Side-chain changes in a minibinder for a Bacteroidota glycosyltransferase 2-like domain-containing protein

Target sequence: MKTGIIIIFHNREEEIDKDFFKDHISKANDVEICLVNNNSKDNTYQLLKEISEKCKNVSVVNINKFKTGNSAIRAGARYLVNQFNLREIGYIDTSLLLPNHKELNNILKVIIEEHDEILKYKKQVSQQKKIKQSMFQCVFSLQECMMVFKNEHQVVSFQE

Starting binder: NNYFFFFFFFFDLSDPRAVTVGLFDRESGKLTPLYFRFETAEERDEFVDAVERFSRELAELLSQ

Here is the predicted structure of the unmutated complex.
């Protein structure tokens, strides 16, 4: 079973590093990538197609009319679920990244390199029978982070 | 600690009550996975929506 990763692009031609995909992503045997072109007007779609031609574990979905929010994610998810036997699926919206391809590259590299460690963590938490966390605890931790951020860009520790 | 994280999600397709939140530290490049499992799938979805809203507010501030 594989890990699916959806990456969403809109007008991001300067954020696409073809060599990174060839060198690091194409060699990840347990990972299937779906690149979603969300109605780009620049060279984004062509660059994504070039990546998929060179990387066996990378596919492209093209959206001809701009989709907001979850619609682009659902298009990538539908493709991956129909094509592969997936254990899990995640997504990255590149509109939320800093405008340089190094950030996307770094995130993907870490995800792939720490893939097995993440699986071990999930198994440990599941086996402990104490993995039920109330939504209150999770939301409270996020609210704590937001309050500190509003107060002067201070660093916040997340609570379990 | 200077707190600048990028948040992303992985969903276990066998468990609609669970989600993994990846906290990517932009400064160190370190990823910290946090596993959450809720009483219902609806609670899981509400949590994801809250984190996504926070993540967008953070991204907007960082792009100033």
């Amino acid at each position: 079973m594989k890990t699916g990763i959806i990456i969403i692009f809109h007008n991001r031609e300067e954020e696409i590093d073809k060599d990174f995909f060839k060198d690091h992503i194409s060699k990840a045997n347990d990972v299937e990538i779906c690149l979603v072109n969300n109605n780009s007007k620049d060279n984004t779609y062509q660059l994504l197609k070039e990546i998929s031609e060179k990387c066996k574990n990378v596919s492209v979905v093209n959206i001809n009319k701009f989709k907001t929010g979850n619609s682009a994610i659902r298009a990538g998810a539908r493709y991956l679920v129909n094509q592969f036997n997936l254990r899990e699926i995640g997504y990255i919206d590149t509109s939320l990244l800093l405008p340089n391809h190094k950030e996307l590259n770094n995130i993907l590299k870490v995800i792939i390199e720490e893939h097995d460690e993440i699986l071990k963590y999930k198994k440990q938490v599941s086996q402990q029978k104490k993995i039920k966390q109330s939504m209150f605890q999770c939301v409270f931790s996020l609210q704590e982070c937001m309050m500190v951020f509003k107060n002067e860009h201070q660093v916040v520790s997340f609570q379990e | 600690n200077n707190y600048f994280f990028f948040f992303f999600f992985f969903f276990d397709l066998s468990d609609p009550r669970a989600v993994t939140v990846g906290l990517f530290d932009r400064e160190s490049g370190k990823l910290t996975p946090l596993y959450f499992r809720f009483e219902t799938a609806e609670e899981r979805d509400e949590f994801v929506d809250a984190v996504e809203r926070f993540s967008r507010e953070l991204a907007e501030l960082l792009s100033q």

Every structure described here, and every gain, loss or lack of change in binding, was computed rather than measured.

Step 1. With Tyr35Phe/Glu39Asp in the binder, predicted binding was stronger. On the third strand, Tyr35 had lain against target Tyr121, Lys122, Val125 and Ile131; phenylalanine, lacking the hydroxyl, kept only Val125. The shorter loop residue Asp39 lost the salt bridge to target Lys132. These losses do not explain the gain, but new hydrophobic contacts elsewhere, with target Leu142, Cys145 and Phe149, may have contributed. This variant became the working design.

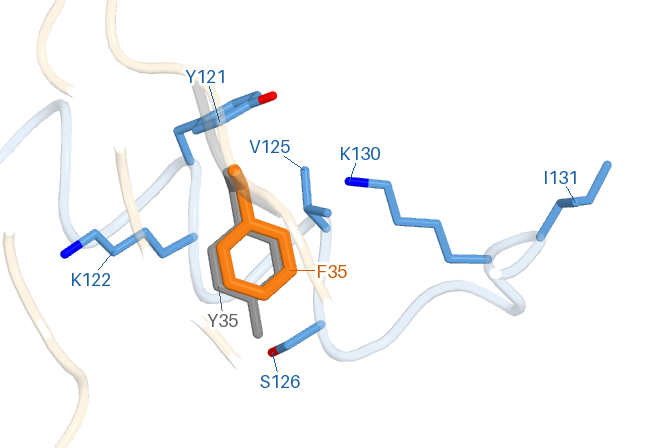
Tyr35Phe near target Tyr121, Lys122, Val125 and Ile131, with the old side chain gray, the new one orange and target residues blue. Each close-up shows one of several predicted models, with close polar atoms joined by dashes; a bond that most other predictions lack is treated as absent in the text.

Step 2. Phe9Met/Phe47Ala came out far behind in the prediction, with no reliable binding arrangement. Phe9, on the binder's first strand, had packed against target Tyr91 and shared a backbone hydrogen bond with it. Helix residue Phe47 had covered target Met135, Cys138 and Val139, a nonpolar patch that alanine is probably too small to fill.

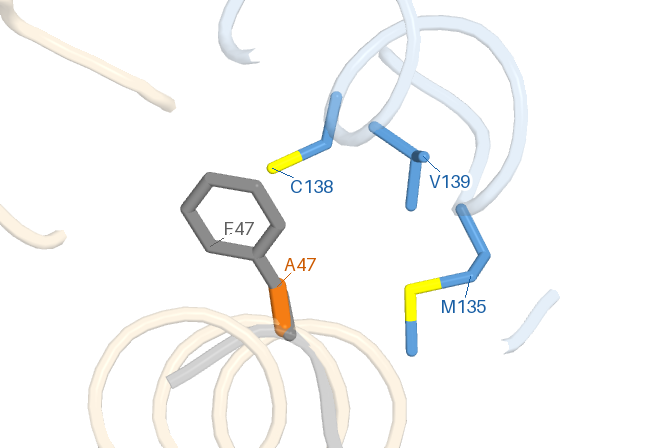
Phe47Ala beside target Met135, Cys138 and Val139.

Step 3. Asp12Ile/Phe54Tyr was expected to be a much weaker binder. First-strand position 12 only grazed target Arg87 and Glu88 either way. In the helix, Tyr54 kept target Met146 but traded Phe158 for Leu142, and the binder shifted, its Phe6 leaving target Ile92 and Leu96. A hydroxyl may fit poorly among these nonpolar residues, though the lost charge at 12 could also matter.

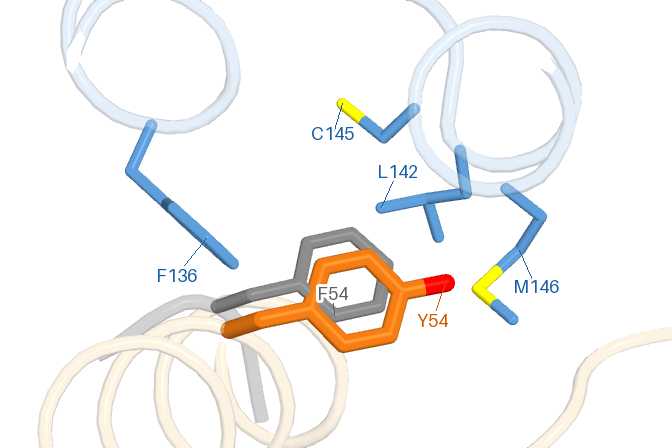
Phe54Tyr near target Leu142 and Met146, with the old binder overlaid on the new pose.

Step 4. Predicted binding weakened with the helix swaps Glu43Trp/Glu52Arg. Trp43 hardly reached target Met135, like the glutamate before it. Arg52 preserved the hydrogen bond to target Tyr91 and added one to Asn70, while binder Leu31 lost target Ile111. The local contacts offer no clear reason for the decline.

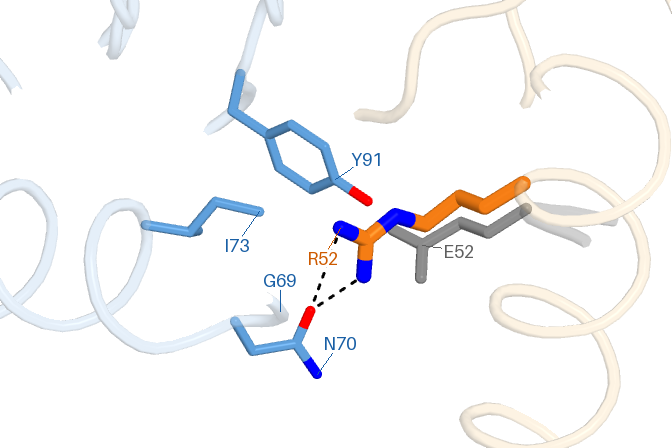
Glu52Arg near target Asn70 and Tyr91.

Step 5. Arg26Lys/Phe47Gln fell far behind in the prediction and could not be placed with confidence. The binder's loop residue Arg26 had formed a salt bridge with target Glu103 and a hydrogen bond to the Leu96 backbone. Lysine keeps the charge but lacks the broad guanidinium group that can serve both partners. Polar Gln47 was probably also a poor match for the patch around target Met135.

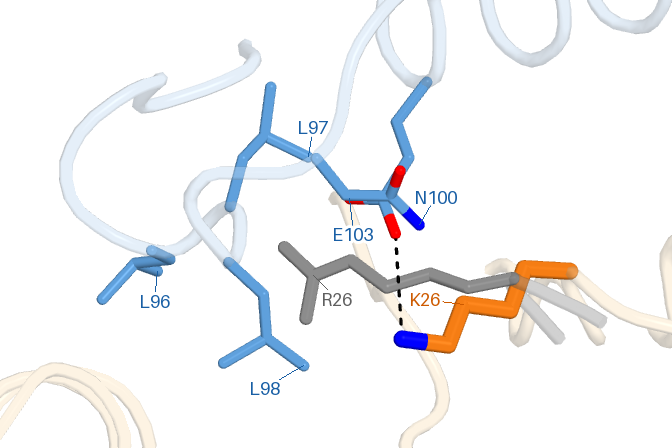
Arg26Lys near target Leu96, Leu98 and Glu103.

Step 6. Leu13Gln/Phe35Gly made predicted binding much weaker, leaving no dependable model of the complex. Leu13, just past the binder's first strand, had rested on target Leu86, Arg87 and Glu88 and bonded to the Arg87 backbone. Glutamine made that position polar, while glycine removed the ring that met target Val125 and may have loosened the third strand.

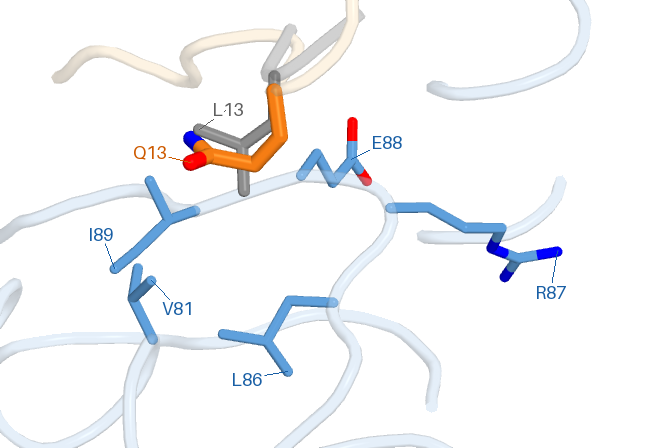
Leu13Gln beside target Leu86, Arg87 and Glu88.

Step 7. The first-strand pair Phe5Leu/Asp12Ser was expected to be a weaker binder. Leu5 still met target Met146 and Phe149 but no longer reached Lys150, and Ser12 remained marginal to the interface. This helical surface may prefer a broad ring, although neither swap was tested alone.

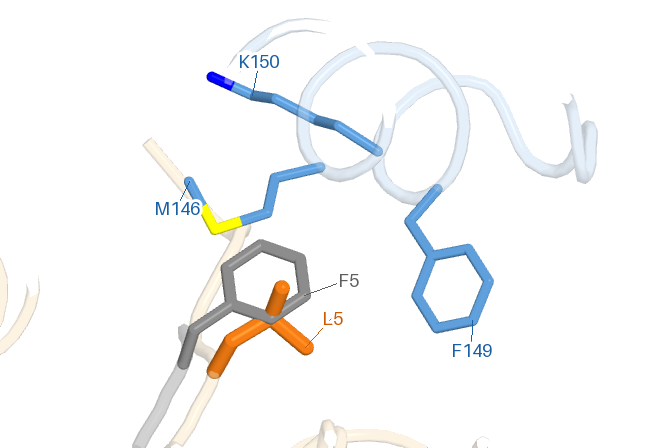
Phe5Leu against target Met146, Phe149 and Lys150.

Step 8. For Phe11Thr/Phe54Lys, predicted binding was far weaker and the binder's position was uncertain. Phe11, on the first strand, had paired its backbone with target Ile89 and laid its ring against Tyr91; Phe54 had touched target Met146 and Phe158. A small polar residue and a charged one probably could not replace this aromatic packing.

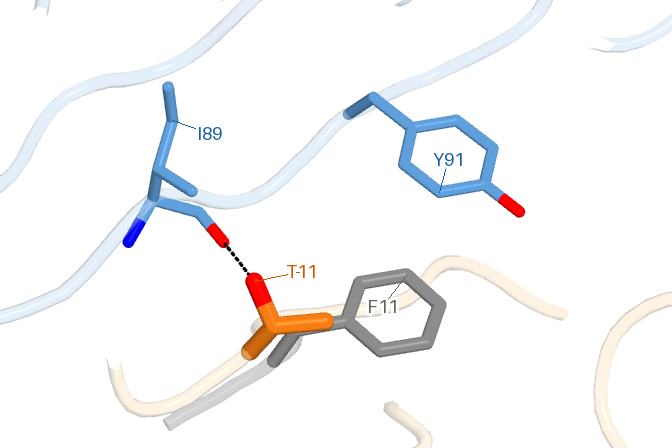
Phe11Thr beside target Ile89 and Tyr91.

Step 9. Phe11Pro/Arg26Leu also came out far behind in the prediction, without a credible pose. Proline has no backbone NH and suits strand pairing poorly, so it may have disrupted the link to target Ile89. Leucine could supply neither of Arg26's side-chain bonds, to target Glu103 and the Leu96 backbone.

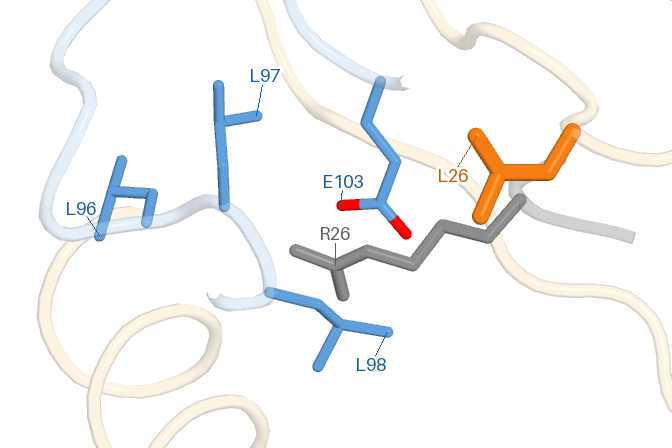
Arg26Leu near target Leu96, Leu98 and Glu103.

Step 10. Phe10Met/Glu46Ile gave weaker predicted binding. The ring of Phe10, on the binder's first strand, had spanned target Thr3, Ile5, Glu88, Gly90 and Ile111, whereas methionine met only the stretch from Glu88 to Gly90. Helix position 46 lost its faint contact with target Met135. The binder shifted, suggesting that the ring had helped to seat it.

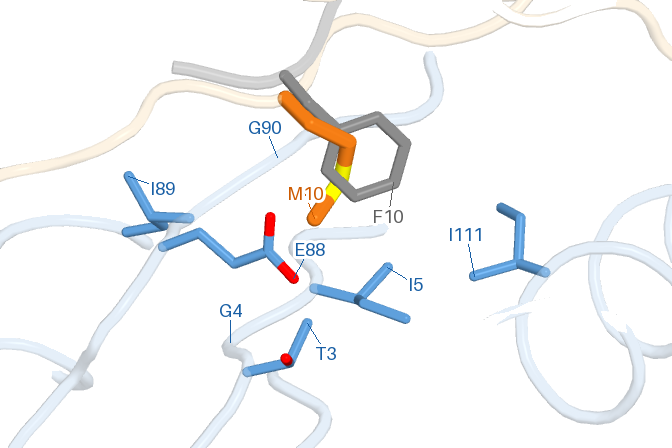
Phe10Met among target Thr3, Ile5, Glu88, Gly90 and Ile111.

Step 11. Leu13Glu/Phe24Val was expected to be a far weaker binder, and no trustworthy complex emerged. Glutamate put a negative charge where leucine had lain against target Leu86 and the acidic Glu88. On the binder's second strand, valine offered much less surface than Phe24 had presented to target Asn106 and Ile107. Either change could have been costly.

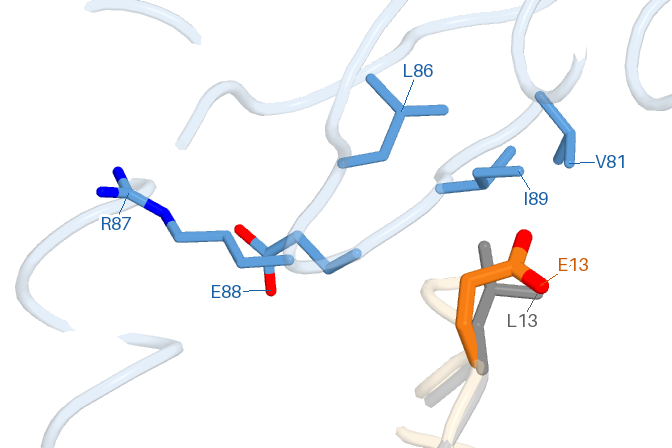
Leu13Glu beside target Leu86, Arg87 and Glu88.

Step 12. With Phe5Trp/Phe47Leu, predicted binding was much stronger, and this became the working design. Trp5 packed on target Met146 without the earlier contacts to Phe149 and Lys150. Leu47 held target Met135 and Cys138 but gave up Val139, and binder Leu23 gained target Cys145. Both swaps kept substantial hydrophobic side chains and may have improved the fit, but the contacts alone do not account for so large a gain.

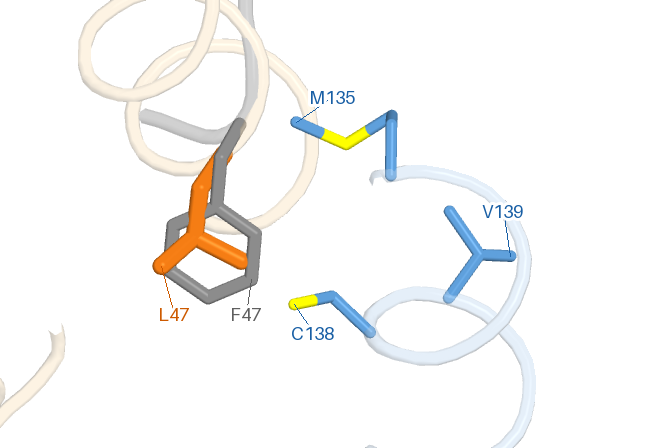
Phe47Leu beside target Met135, Cys138 and Val139.

Step 13. Leu31Ile/Leu47Met dropped far behind in the prediction. On the third strand, Ile31 kept target Val110 but exchanged Ile111 for Ile107. Met47 retained target Met135 and lost Cys138, and binder contacts with target Tyr121 and Cys145 disappeared. Since both replacements were hydrophobic and similar in size to leucine, shape probably mattered at one or both sites.

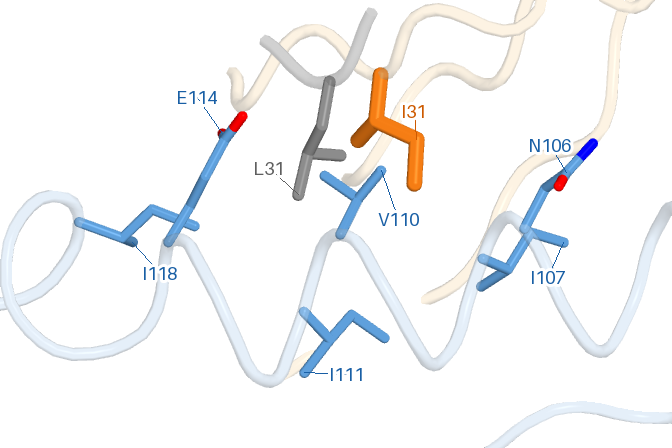
Leu31Ile near target Ile107, Val110 and Ile111.

Step 14. Predicted binding was weaker for Phe24Leu/Asp39Glu. Leu24 stayed on target Ile107 and Val110 but missed Asn106. Asp39 had formed a salt bridge with target Lys132 in the working design, and Glu39 preserved it. The smaller side chain at 24 may have been the cost, though the return to glutamate, which step 1 had removed, cannot be excluded.

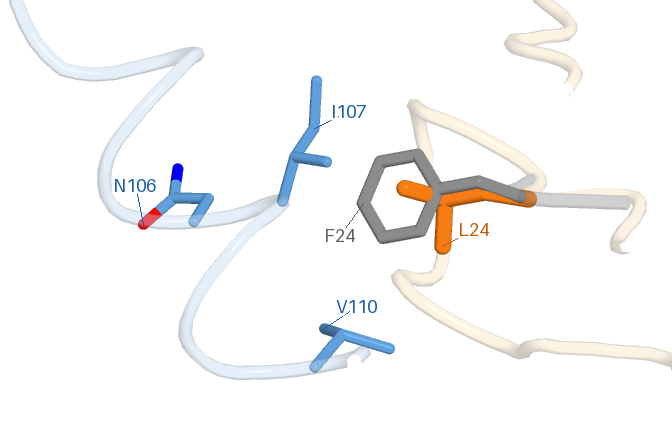
Phe24Leu against target Asn106, Ile107 and Val110.

Step 15. Pro33Ala/Ser55Asn came out ahead in the prediction and was carried forward. On the third strand, Ala33 kept target Ile118 but lost proline's contacts with Tyr121. Helix position 55 only brushed target Leu96 before and after. Removing proline may have relaxed the strand, and binder Thr20 and Ala59 gained contacts with target Lys122 and Leu96, respectively.

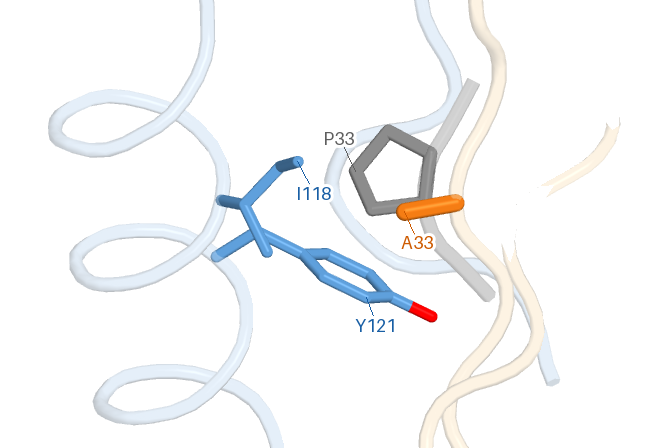
Pro33Ala beside target Ile118 and Tyr121.

Step 16. Lys30Arg/Ala59Lys left predicted binding about the same, so the working design was retained. Third-strand Arg30 packed on target Phe149, which lysine had barely reached, and binder Asp25 and Glu27 gained salt bridges to target Lys150. In the helix, Lys59 kept target Leu96 and bonded to the Ser95 backbone, but its charge approached target Arg12. That repulsion may have offset the additions.

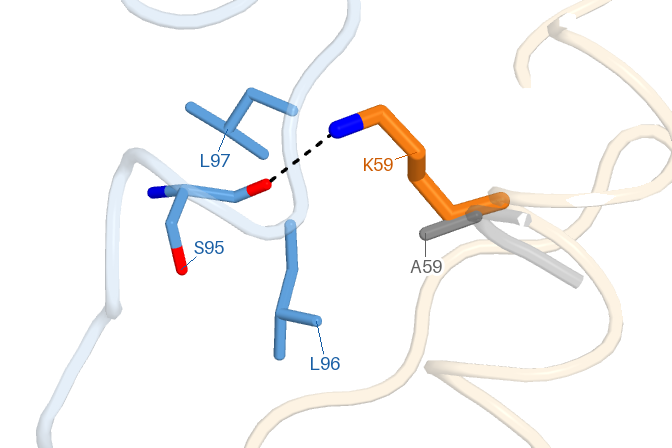
Ala59Lys near target Ser95 and Leu96.

Step 17. The third-strand swaps Gly29Lys/Leu34Phe came out roughly level in the prediction and were not kept. Lys29 reached target Asn106, where glycine had only skimmed Val110. Phe34 made no lasting contact, losing leucine's hold on target Leu142 and Cys145. The gain and loss may have balanced, or neither site may have mattered much.

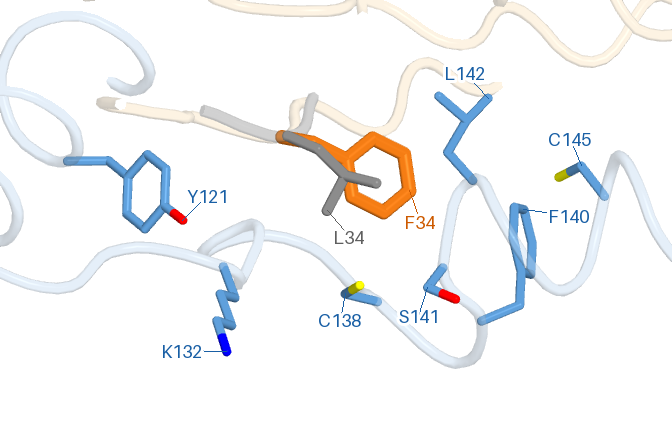
Leu34Phe near target Leu142 and Cys145.

Step 18. Phe11Tyr/Arg56Pro was expected to be a much weaker binder. Tyr11 preserved both the backbone bond to target Ile89 and the packing on Tyr91. Position 56 stayed peripheral, but binder Ala59 and Leu62 lost target Leu96 and Leu98. Proline probably distorted the helix, although a penalty from the tyrosine hydroxyl remains possible.

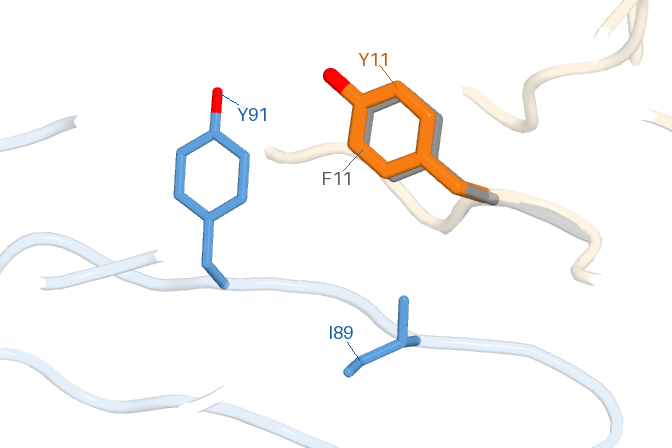
Phe11Tyr beside target Ile89 and Tyr91.

The best design overall came from step 15 and carried Phe5Trp/Pro33Ala/Tyr35Phe/Glu39Asp/Phe47Leu/Ser55Asn. Its predicted binding was far stronger than that of the starting binder, and its interface was modelled with confidence.

Final binder: NNYFWFFFFFFDLSDPRAVTVGLFDRESGKLTALFFRFDTAEERDELVDAVERFNRELAELLSQ

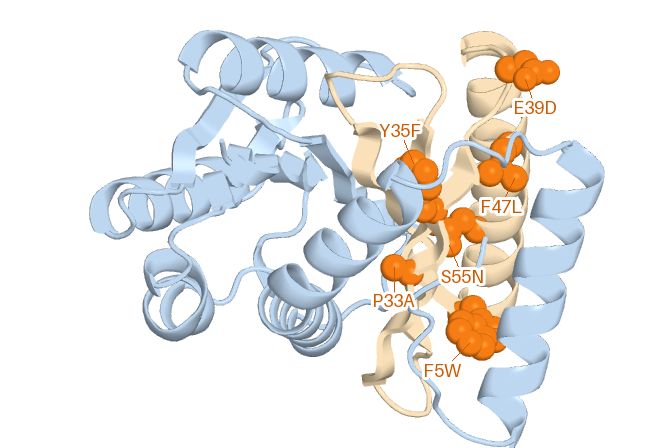
The final complex, with the target pale blue, the binder pale orange and side chains that differ from the start shown as orange spheres.

The predictions favored a largely hydrophobic interface built around backbone pairing with target Arg87 and Ile89. There, the binder did best with phenylalanine at 9 and 11 against target Tyr91, phenylalanine at 10 reaching Ile5 and Ile111, and leucine at 13 against Leu86. Binder Phe24 and Leu31 covered the target helix from Asn106 to Ile111, with Ala33 and Phe35 meeting Ile118 to Val125. The target surface from Met135 to Phe149 suited leucine at 47, phenylalanine at 54 and tryptophan at 5. The favored charged contacts were binder Arg26 with target Glu103 and binder Asp39 with target Lys132.

The predictions argued against small or polar replacements at the main hydrophobic sites, proline in the pairing strand or the helix, and replacing Arg26. Even similar hydrophobic residues were not always interchangeable, and extra contacts at the edge brought no clear benefit. Because every swap was made with a partner, these preferences remain inferences from pairs.